# Designing a minibinder against ribosomal protein uL22

The target is the bacterial large ribosomal subunit protein uL22.

Target sequence: MAFAVARARYLRIAPRKLRLVADLIRGKTVEEARTMLAYSLKRGAPLLSKVLESAVANAEYVATERNERIDSEEMLVTWITVDEGPTLRRFRPQPRGRATRIRKRSSHVELWLGEAVEAEEGAGVKATR

Starting binder: HHLSPEERARKIAFLEAMIRMARKMRRWLRRNGIEDEDHPNYKSFKAFLRLMFAFAKKNGLEGMLADVADLQ

Predicted structure:
């Protein structure tokens, strides 16, 4: 069985905004997540796409190292979290006035892929309500 | 029948990794104050626990679960 992890730190996006996109792909297959991220207009979508592809690459690397075959597209996003990263305080220069403070929030993401090989029949039919 | 010693060692190592993952999930949930069973990350955690317990039972490794009773 294979598990893969990818992390991205210091992503230039507020955690709340990134969590909205993370929620879309939680529990999805890699194939489904790729499609959802590719067609999303949300600013977090390309950021999570890179994390997802990094996790896929890690899974394929481990499988090759162990001489195992995997179906990476059928792997599931089993866990994804978005944590608050540092907030950078910047000053925007303004003519003839005091500088305006701006805050640049950041996020840390951790994404896990797992195989669905031993999933119970009910696990794929999570209550939609 | 009996697993080879090499095969059993791989199963043990995998279950140990699952236990570490489950503890990380629980720490994250506690750090964020998430106790609501309907929260998406809580649901992911419970689903992972079910897989971990099923894996241990299937492979005769239930004894390793004594240390994780508090995850439930």
């Amino acid at each position: 069985m294979a598990f893969a992890v990818a992390r991205a730190r210091y992503l230039r996006i507020a955690p709340r905004k990134l969590r909205l996109v993370a929620d879309l792909i939680r529990g999805k297959t890699v194939e489904e997540a790729r499609t959802m991220l590719a067609y999303s207009l949300k600013r977090g979508a390309p950021l999570l796409s890179k994390v997802l592809e990094s996790a896929v690459a890690n899974a394929e690397y481990v499988a090759t190292e162990r001489n195992e075959r995997i179906d990476s597209e059928e792997m599931l996003v089993t866990w994804i979290t978005v944590d608050e990263g540092p907030t950078l305080r910047r000053f925007r220069p303004q003519p003839r006035g005091r500088a305006t403070r701006i805050r640049k929030r950041s996020s840390h993401v951790e994404l896990w892929l797992g195989e669905a090989v031993e999933a119970e029949e009910g696990a794929g039919v999570k209550a939609t309500r | 029948h009996h697993l080879s010693p090499e095969e059993r060692a791989r199963k043990i190592a995998f279950l140990e990794a699952m236990i570490r993952m489950a503890r990380k999930m629980r720490r994250w949930l506690r750090r964020n104050g998430i106790e609501d069973e309907d929260h998406p990350n809580y649901k992911s955690f419970k689903a992972f626990l079910r897989l971990m317990f099923a894996f241990a039972k299937k492979n005769g490794l239930e004894g390793m679960l004594a240390d994780v009773a508090d995850l439930q």

Every structure here is predicted, and every binding outcome is inferred from those structures rather than measured.

## Variant 1: M21Y + M25F

Our calculations indicate that M21Y + M25F disfavors complex formation, so the starting design remains the running best. In the binder's first helix, M21 rests against target F3 and W112, and M25 against target W79 and W112. The variant has no reliable placement, perhaps because rigid rings fit this aromatic surface less easily than flexible methionines.

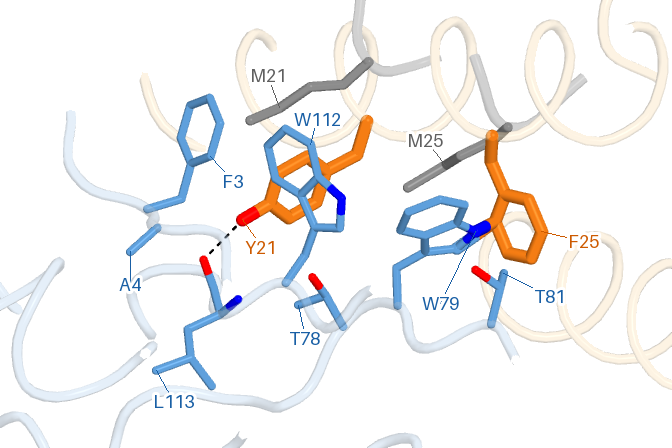
M21Y + M25F near target F3, W79 and W112, with old side chains gray, new ones orange and target residues blue. Only one of the repeated predictions is pictured each time, with dashes for its possible hydrogen bonds; the discussion ignores those that don't recur across predictions.

## Variant 2: M18W + L29Y

The binder with M18W + L29Y is predicted to underperform the running best and is dropped. Binder M18 only grazes target F3, as L29 does target W79. Larger rings could in principle extend those contacts, but no convincing complex emerges to show what either does.

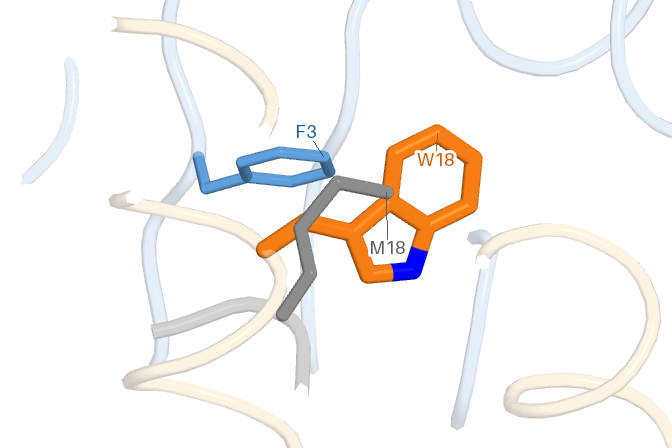
M18W beside target F3.

## Variant 3: K24Y + L51R + K58R

One would expect the K24Y + L51R + K58R variant to bind far more tightly, and it becomes the running best. Binder K24 forms a salt bridge with target E110 but sits near the positive target R7. Y24 avoids that like-charge pairing, hydrogen-bonds to E110 and still lies against target W112.

In the second helix, R58 gains a salt bridge to target E118, where K58 has no steady partner. Position 51 trades faint contacts with target E118 and A119 for equally faint ones with L76 and T78. The whole binder also shifts, so no single mutation can take the credit.

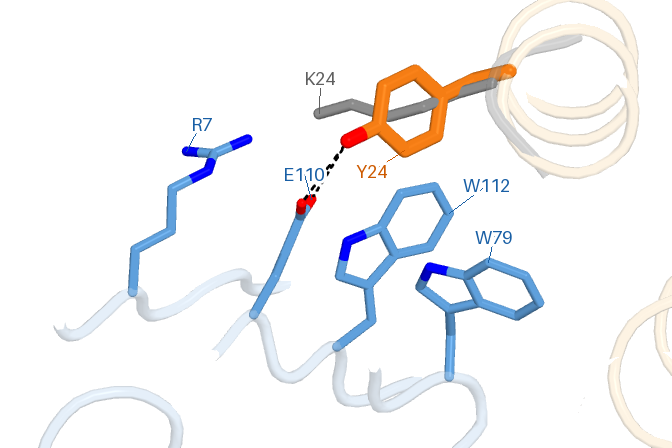
K24Y among target R7, W79, E110 and W112.

## Variant 4: M25Y + N41F

The calculations indicate that M25Y + N41F strongly disfavors complex formation, so neither mutation is kept. Both original residues lean on target W79, and N41 also hydrogen-bonds to the backbone of target I80. Phenylalanine's side chain cannot make that bond, which may contribute, although the new contacts are too uncertain to read.

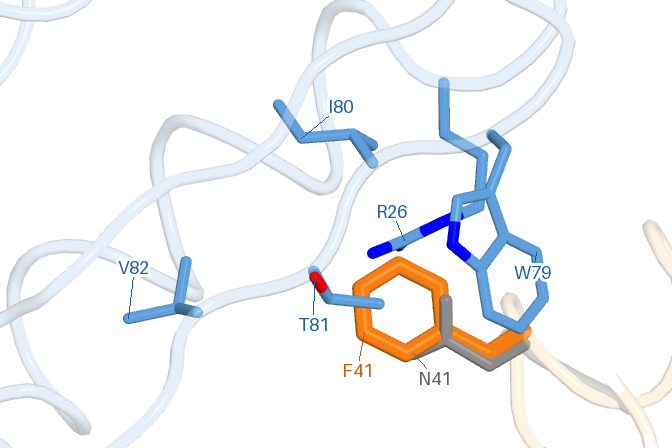
N41F laid onto the earlier design's pose, near target R26, W79 and I80.

## Variant 5: A17E + M18Y

The binder with A17E + M18Y is predicted to outbind the running best, and both mutations carry forward. A17 has no lasting contact, whereas E17 reaches target F3 and forms a salt bridge with target R66. Y18 keeps methionine's contact with F3. The gain could come from the charge pair, from ring-to-ring packing, or both.

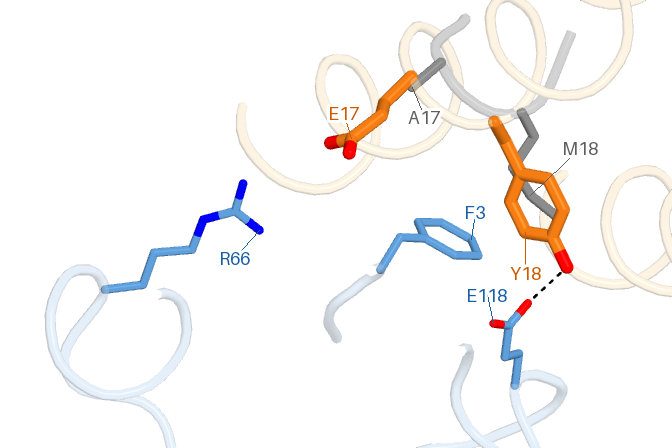
A17E + M18Y with target F3, R66 and E118.

## Variant 6: F14Y + Y24R

One would expect F14Y + Y24R to bind about as tightly as the running best, which stays unchanged. Binder F14 touches target M1 and F3, while Y14 keeps only M1. R24 retains target W112 and replaces the hydrogen bond to E110 with a salt bridge, possibly offset by repulsion from target R7. Elsewhere, binder R51 picks up target A119.

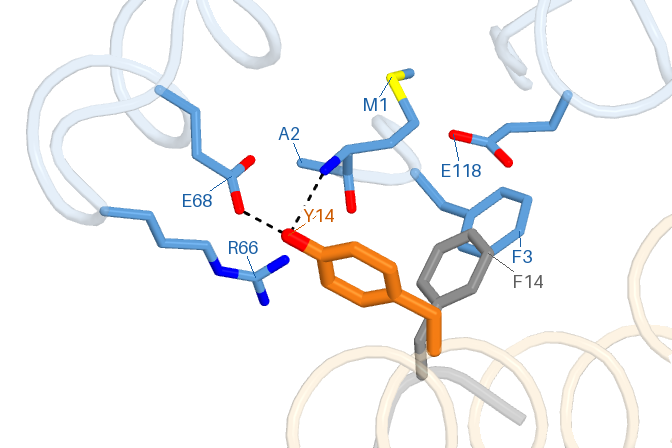
F14Y near target M1, A2 and F3.

## Variant 7: N41L + F55Y

By our calculations, N41L + F55Y strongly disfavors the complex and is discarded. Binder F55 normally sits against target M1, but this variant cannot be placed with confidence. Leucine is close to asparagine in size yet cannot donate its hydrogen bond to target I80. That again suggests the bond matters, though F55Y may share the blame.

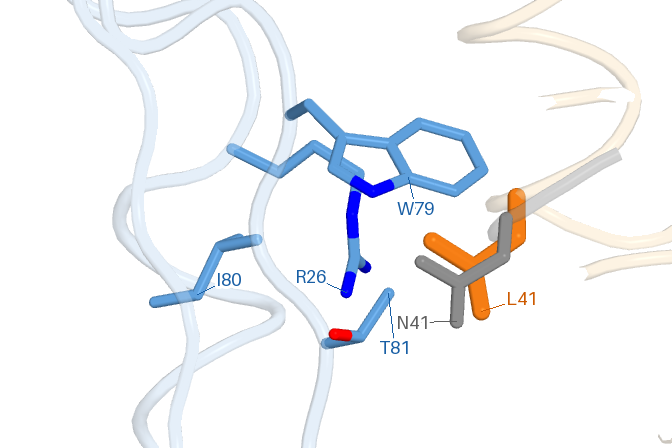
N41L beside target R26, W79, I80 and T81.

## Variant 8: Y24N + L29W

The binder with Y24N + L29W is predicted to fall far short of the running best and is set aside. There is no dependable bound structure. Asparagine may be too short to span target E110 and W112 as Y24 does, and tryptophan may crowd target W79, against which L29 now packs.

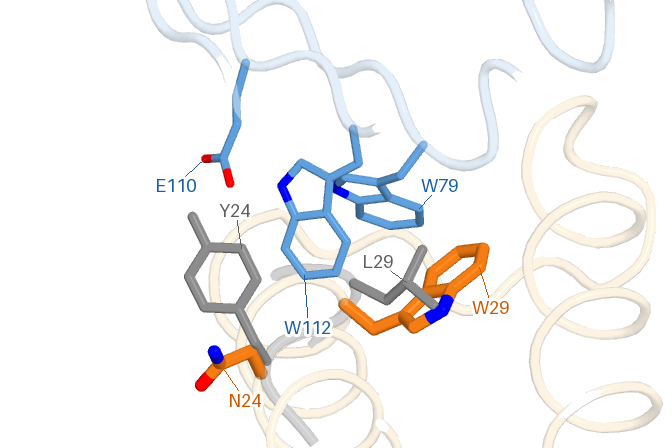
Y24N + L29W laid onto the earlier design's pose, with target W79, E110 and W112.

## Variant 9: W28Y + N32K

One would expect W28Y + N32K to bind more tightly, and it becomes the running best. Y28 preserves tryptophan's contacts with target W79, T81 and D83, including the hydrogen bond to D83. N32 only brushes that aspartate, while the longer, positive K32 forms a salt bridge with it. This is a plausible source of the gain, though it is not tested alone.

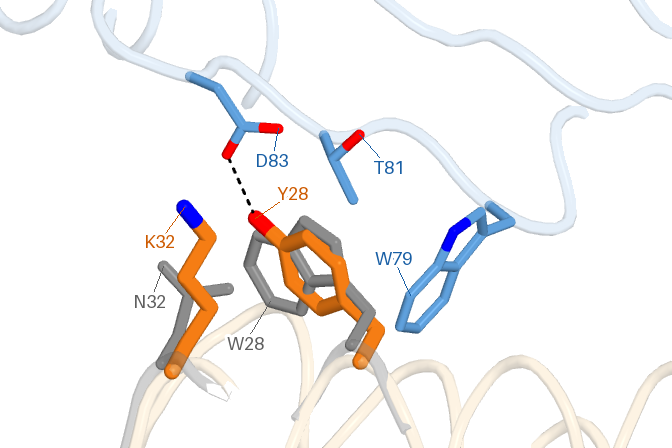
W28Y + N32K with target W79, T81 and D83.

## Variant 10: Y24P + Y28W + R51L

Our calculations indicate that Y24P + Y28W + R51L strongly disfavors complex formation, and none is retained. P24 loses target E110 and scarcely reaches W112. W28 keeps the contacts of Y28, and L51 moves from skimming target L76 and T78 to resting on V117. The binder shifts, with Y18 gaining target M1 and F14 losing target F3. Proline is the likeliest culprit, since it also tends to disrupt helices.

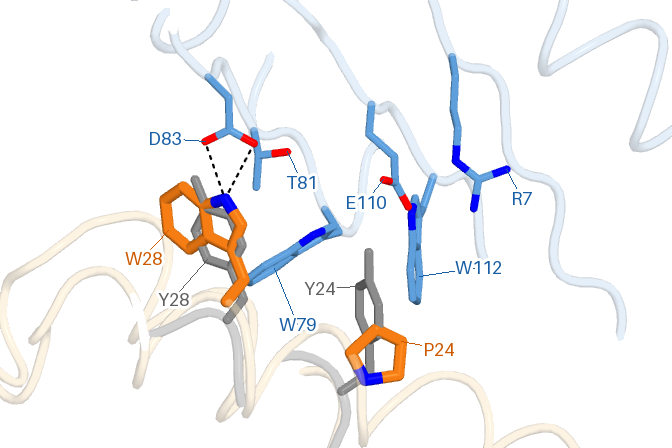
Y24P + Y28W near target W79, D83, E110 and W112.

## Variant 11: M25I + P40D + R58N

The binder with M25I + P40D + R58N is predicted to trail the running best by a wide margin and is dropped. Beforehand, M25 contacts target W79, P40 contacts target R26, and R58 pairs with target E121. With all three changed and no trustworthy placement afterward, the contacts cannot identify the cause.

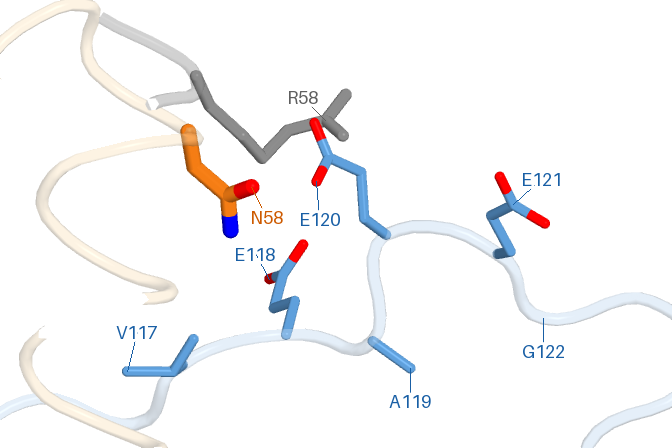
R58N near target V117, E118 and E121.

## Variant 12: F14L + R58L

One would expect F14L + R58L to bind about as tightly as the running best, so it is not adopted. L14 contacts target A2 in place of M1 and F3. L58 gives up the salt bridge to target E121 and merely skims E118 and A119. Apparently neither the ring at 14 nor the charge at 58 is essential.

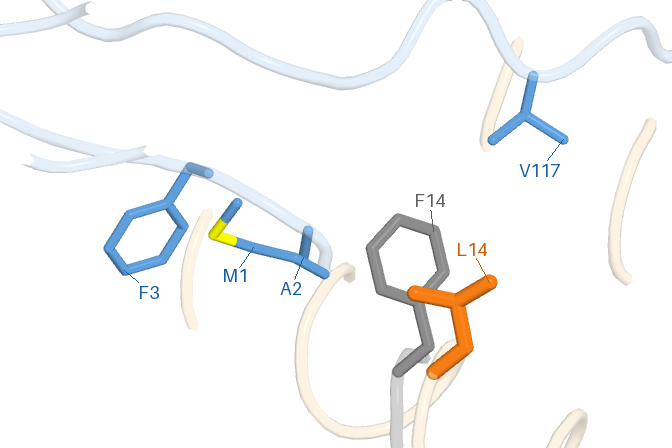
F14L with target M1, A2, F3 and V117.

## Variant 13: F14M + E17D

The calculations find F14M + E17D roughly neutral toward complex formation, and the running best stands. M14 has only glancing contacts with target M1 and E115, replacing the packing of F14 on M1 and F3. D17 keeps target F3 and adds A2, and binder R58 settles against target E118, which may compensate.

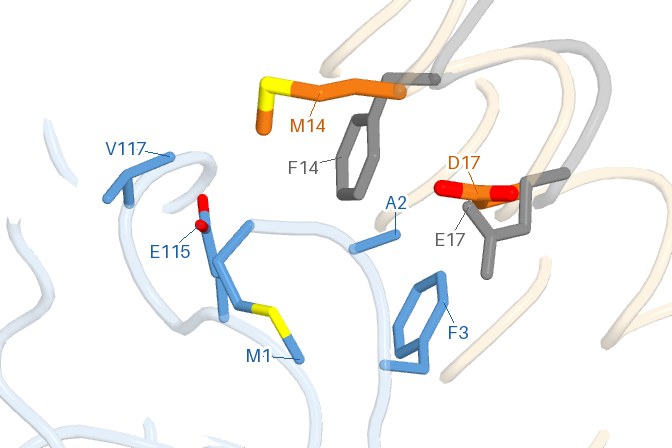
F14M + E17D near target M1, A2, F3 and E115.

## Variant 14: Y24K + K46Q

The binder with Y24K + K46Q is predicted to roughly match the running best and is not carried forward. K24 loses the hydrogen bond to target E110 but stays against W112. Binder position 46 has no stable target contact either way. Restoring lysine seems to cost little here, a caution against crediting tyrosine alone for variant 3.

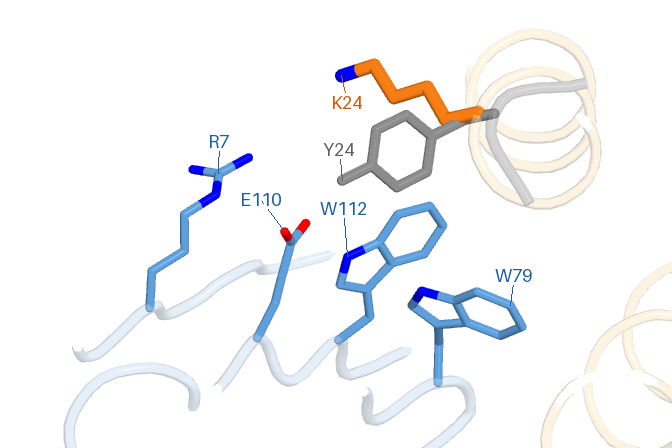
Y24K among target R7, W79, E110 and W112.

## Variant 15: R10K + F48N

One would expect R10K + F48N to bind more tightly, making it the running best. Binder position 10 has no steady partner before or after. F48 lies against target F3 and T78, whereas N48 hydrogen-bonds to the T78 backbone. Binder E17 also gains a hydrogen bond to the backbone of target A2, while F14 loses F3. Satisfying backbone polar groups may be worth more here than hydrophobic bulk.

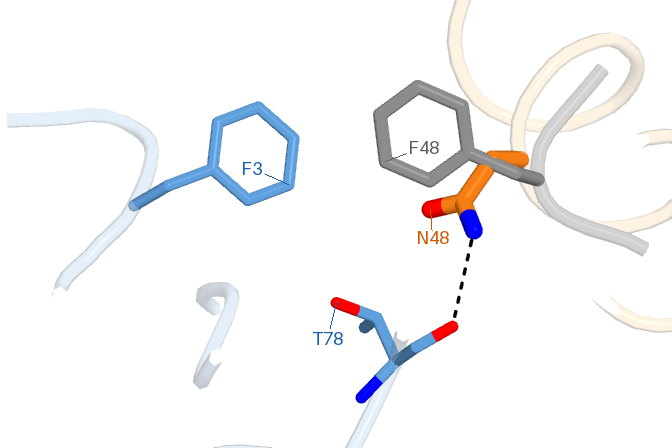
F48N beside target F3 and T78.

## Variant 16: L29R + F45R + R58K

Our calculations indicate that L29R + F45R + R58K strongly disfavors the complex, so it is rejected. L29 packs against target W79, F45 grazes it, and R58 by now only brushes target V117 and E118. No reliable binding mode emerges. Two charges beside the tryptophan seem a likelier problem than the conservative R58K.

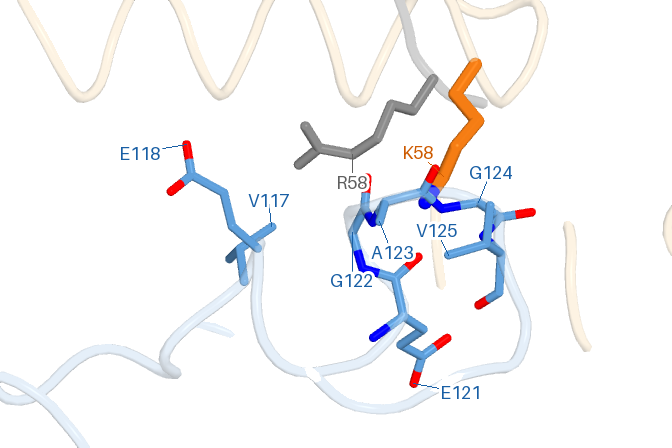
R58K laid onto the earlier design's pose, near target V117, E118 and E121.

## The final design and what uL22 wants

The overall best is variant 15, predicted to bind far better than the start, with a confidently modelled interface. It carries R10K + A17E + M18Y + K24Y + W28Y + N32K + F48N + L51R + K58R.

Final binder: HHLSPEERAKKIAFLEEYIRMARYMRRYLRRKGIEDEDHPNYKSFKANLRRMFAFAKRNGLEGMLADVADLQ

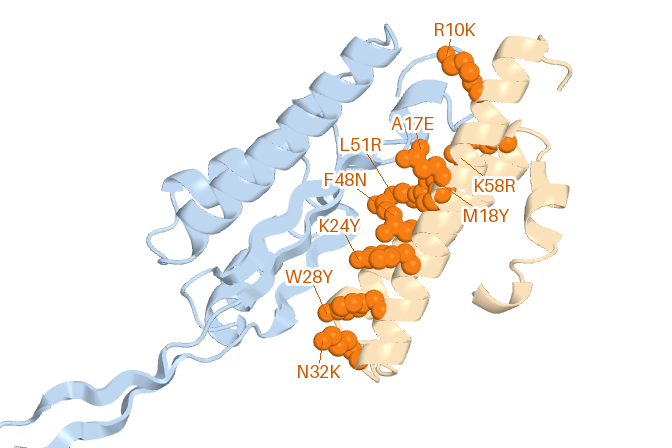
The final complex, with the target pale blue, the binder pale orange and side chains that differ from the start as orange spheres.

The predictions favor a hydrophobic core covering target F3, W79 and W112. Binder Y18 and M21 cover F3, M21 and Y24 meet W112, and M25, Y28, L29 and S44 surround W79. Nearby, binder P40 rests on target R26 and F55 on target V117.

Around that core, they favor well-matched polar groups: an acid at binder position 17 by the target's N-terminal backbone, tyrosine at 28 and lysine at 32 for target D83, and asparagines at 41 and 48 for the backbones of target I80 and T78. Binder position 24 accepts tyrosine, lysine or arginine, all long enough to lie against W112, while 14 and 58 are permissive.

Because the mutations come in groups, the warnings are tentative. The predictions favor avoiding proline or asparagine at 24, rings in place of M21, rings or branching in place of M25, large aromatics or arginine at 29, and hydrophobic replacements for N41.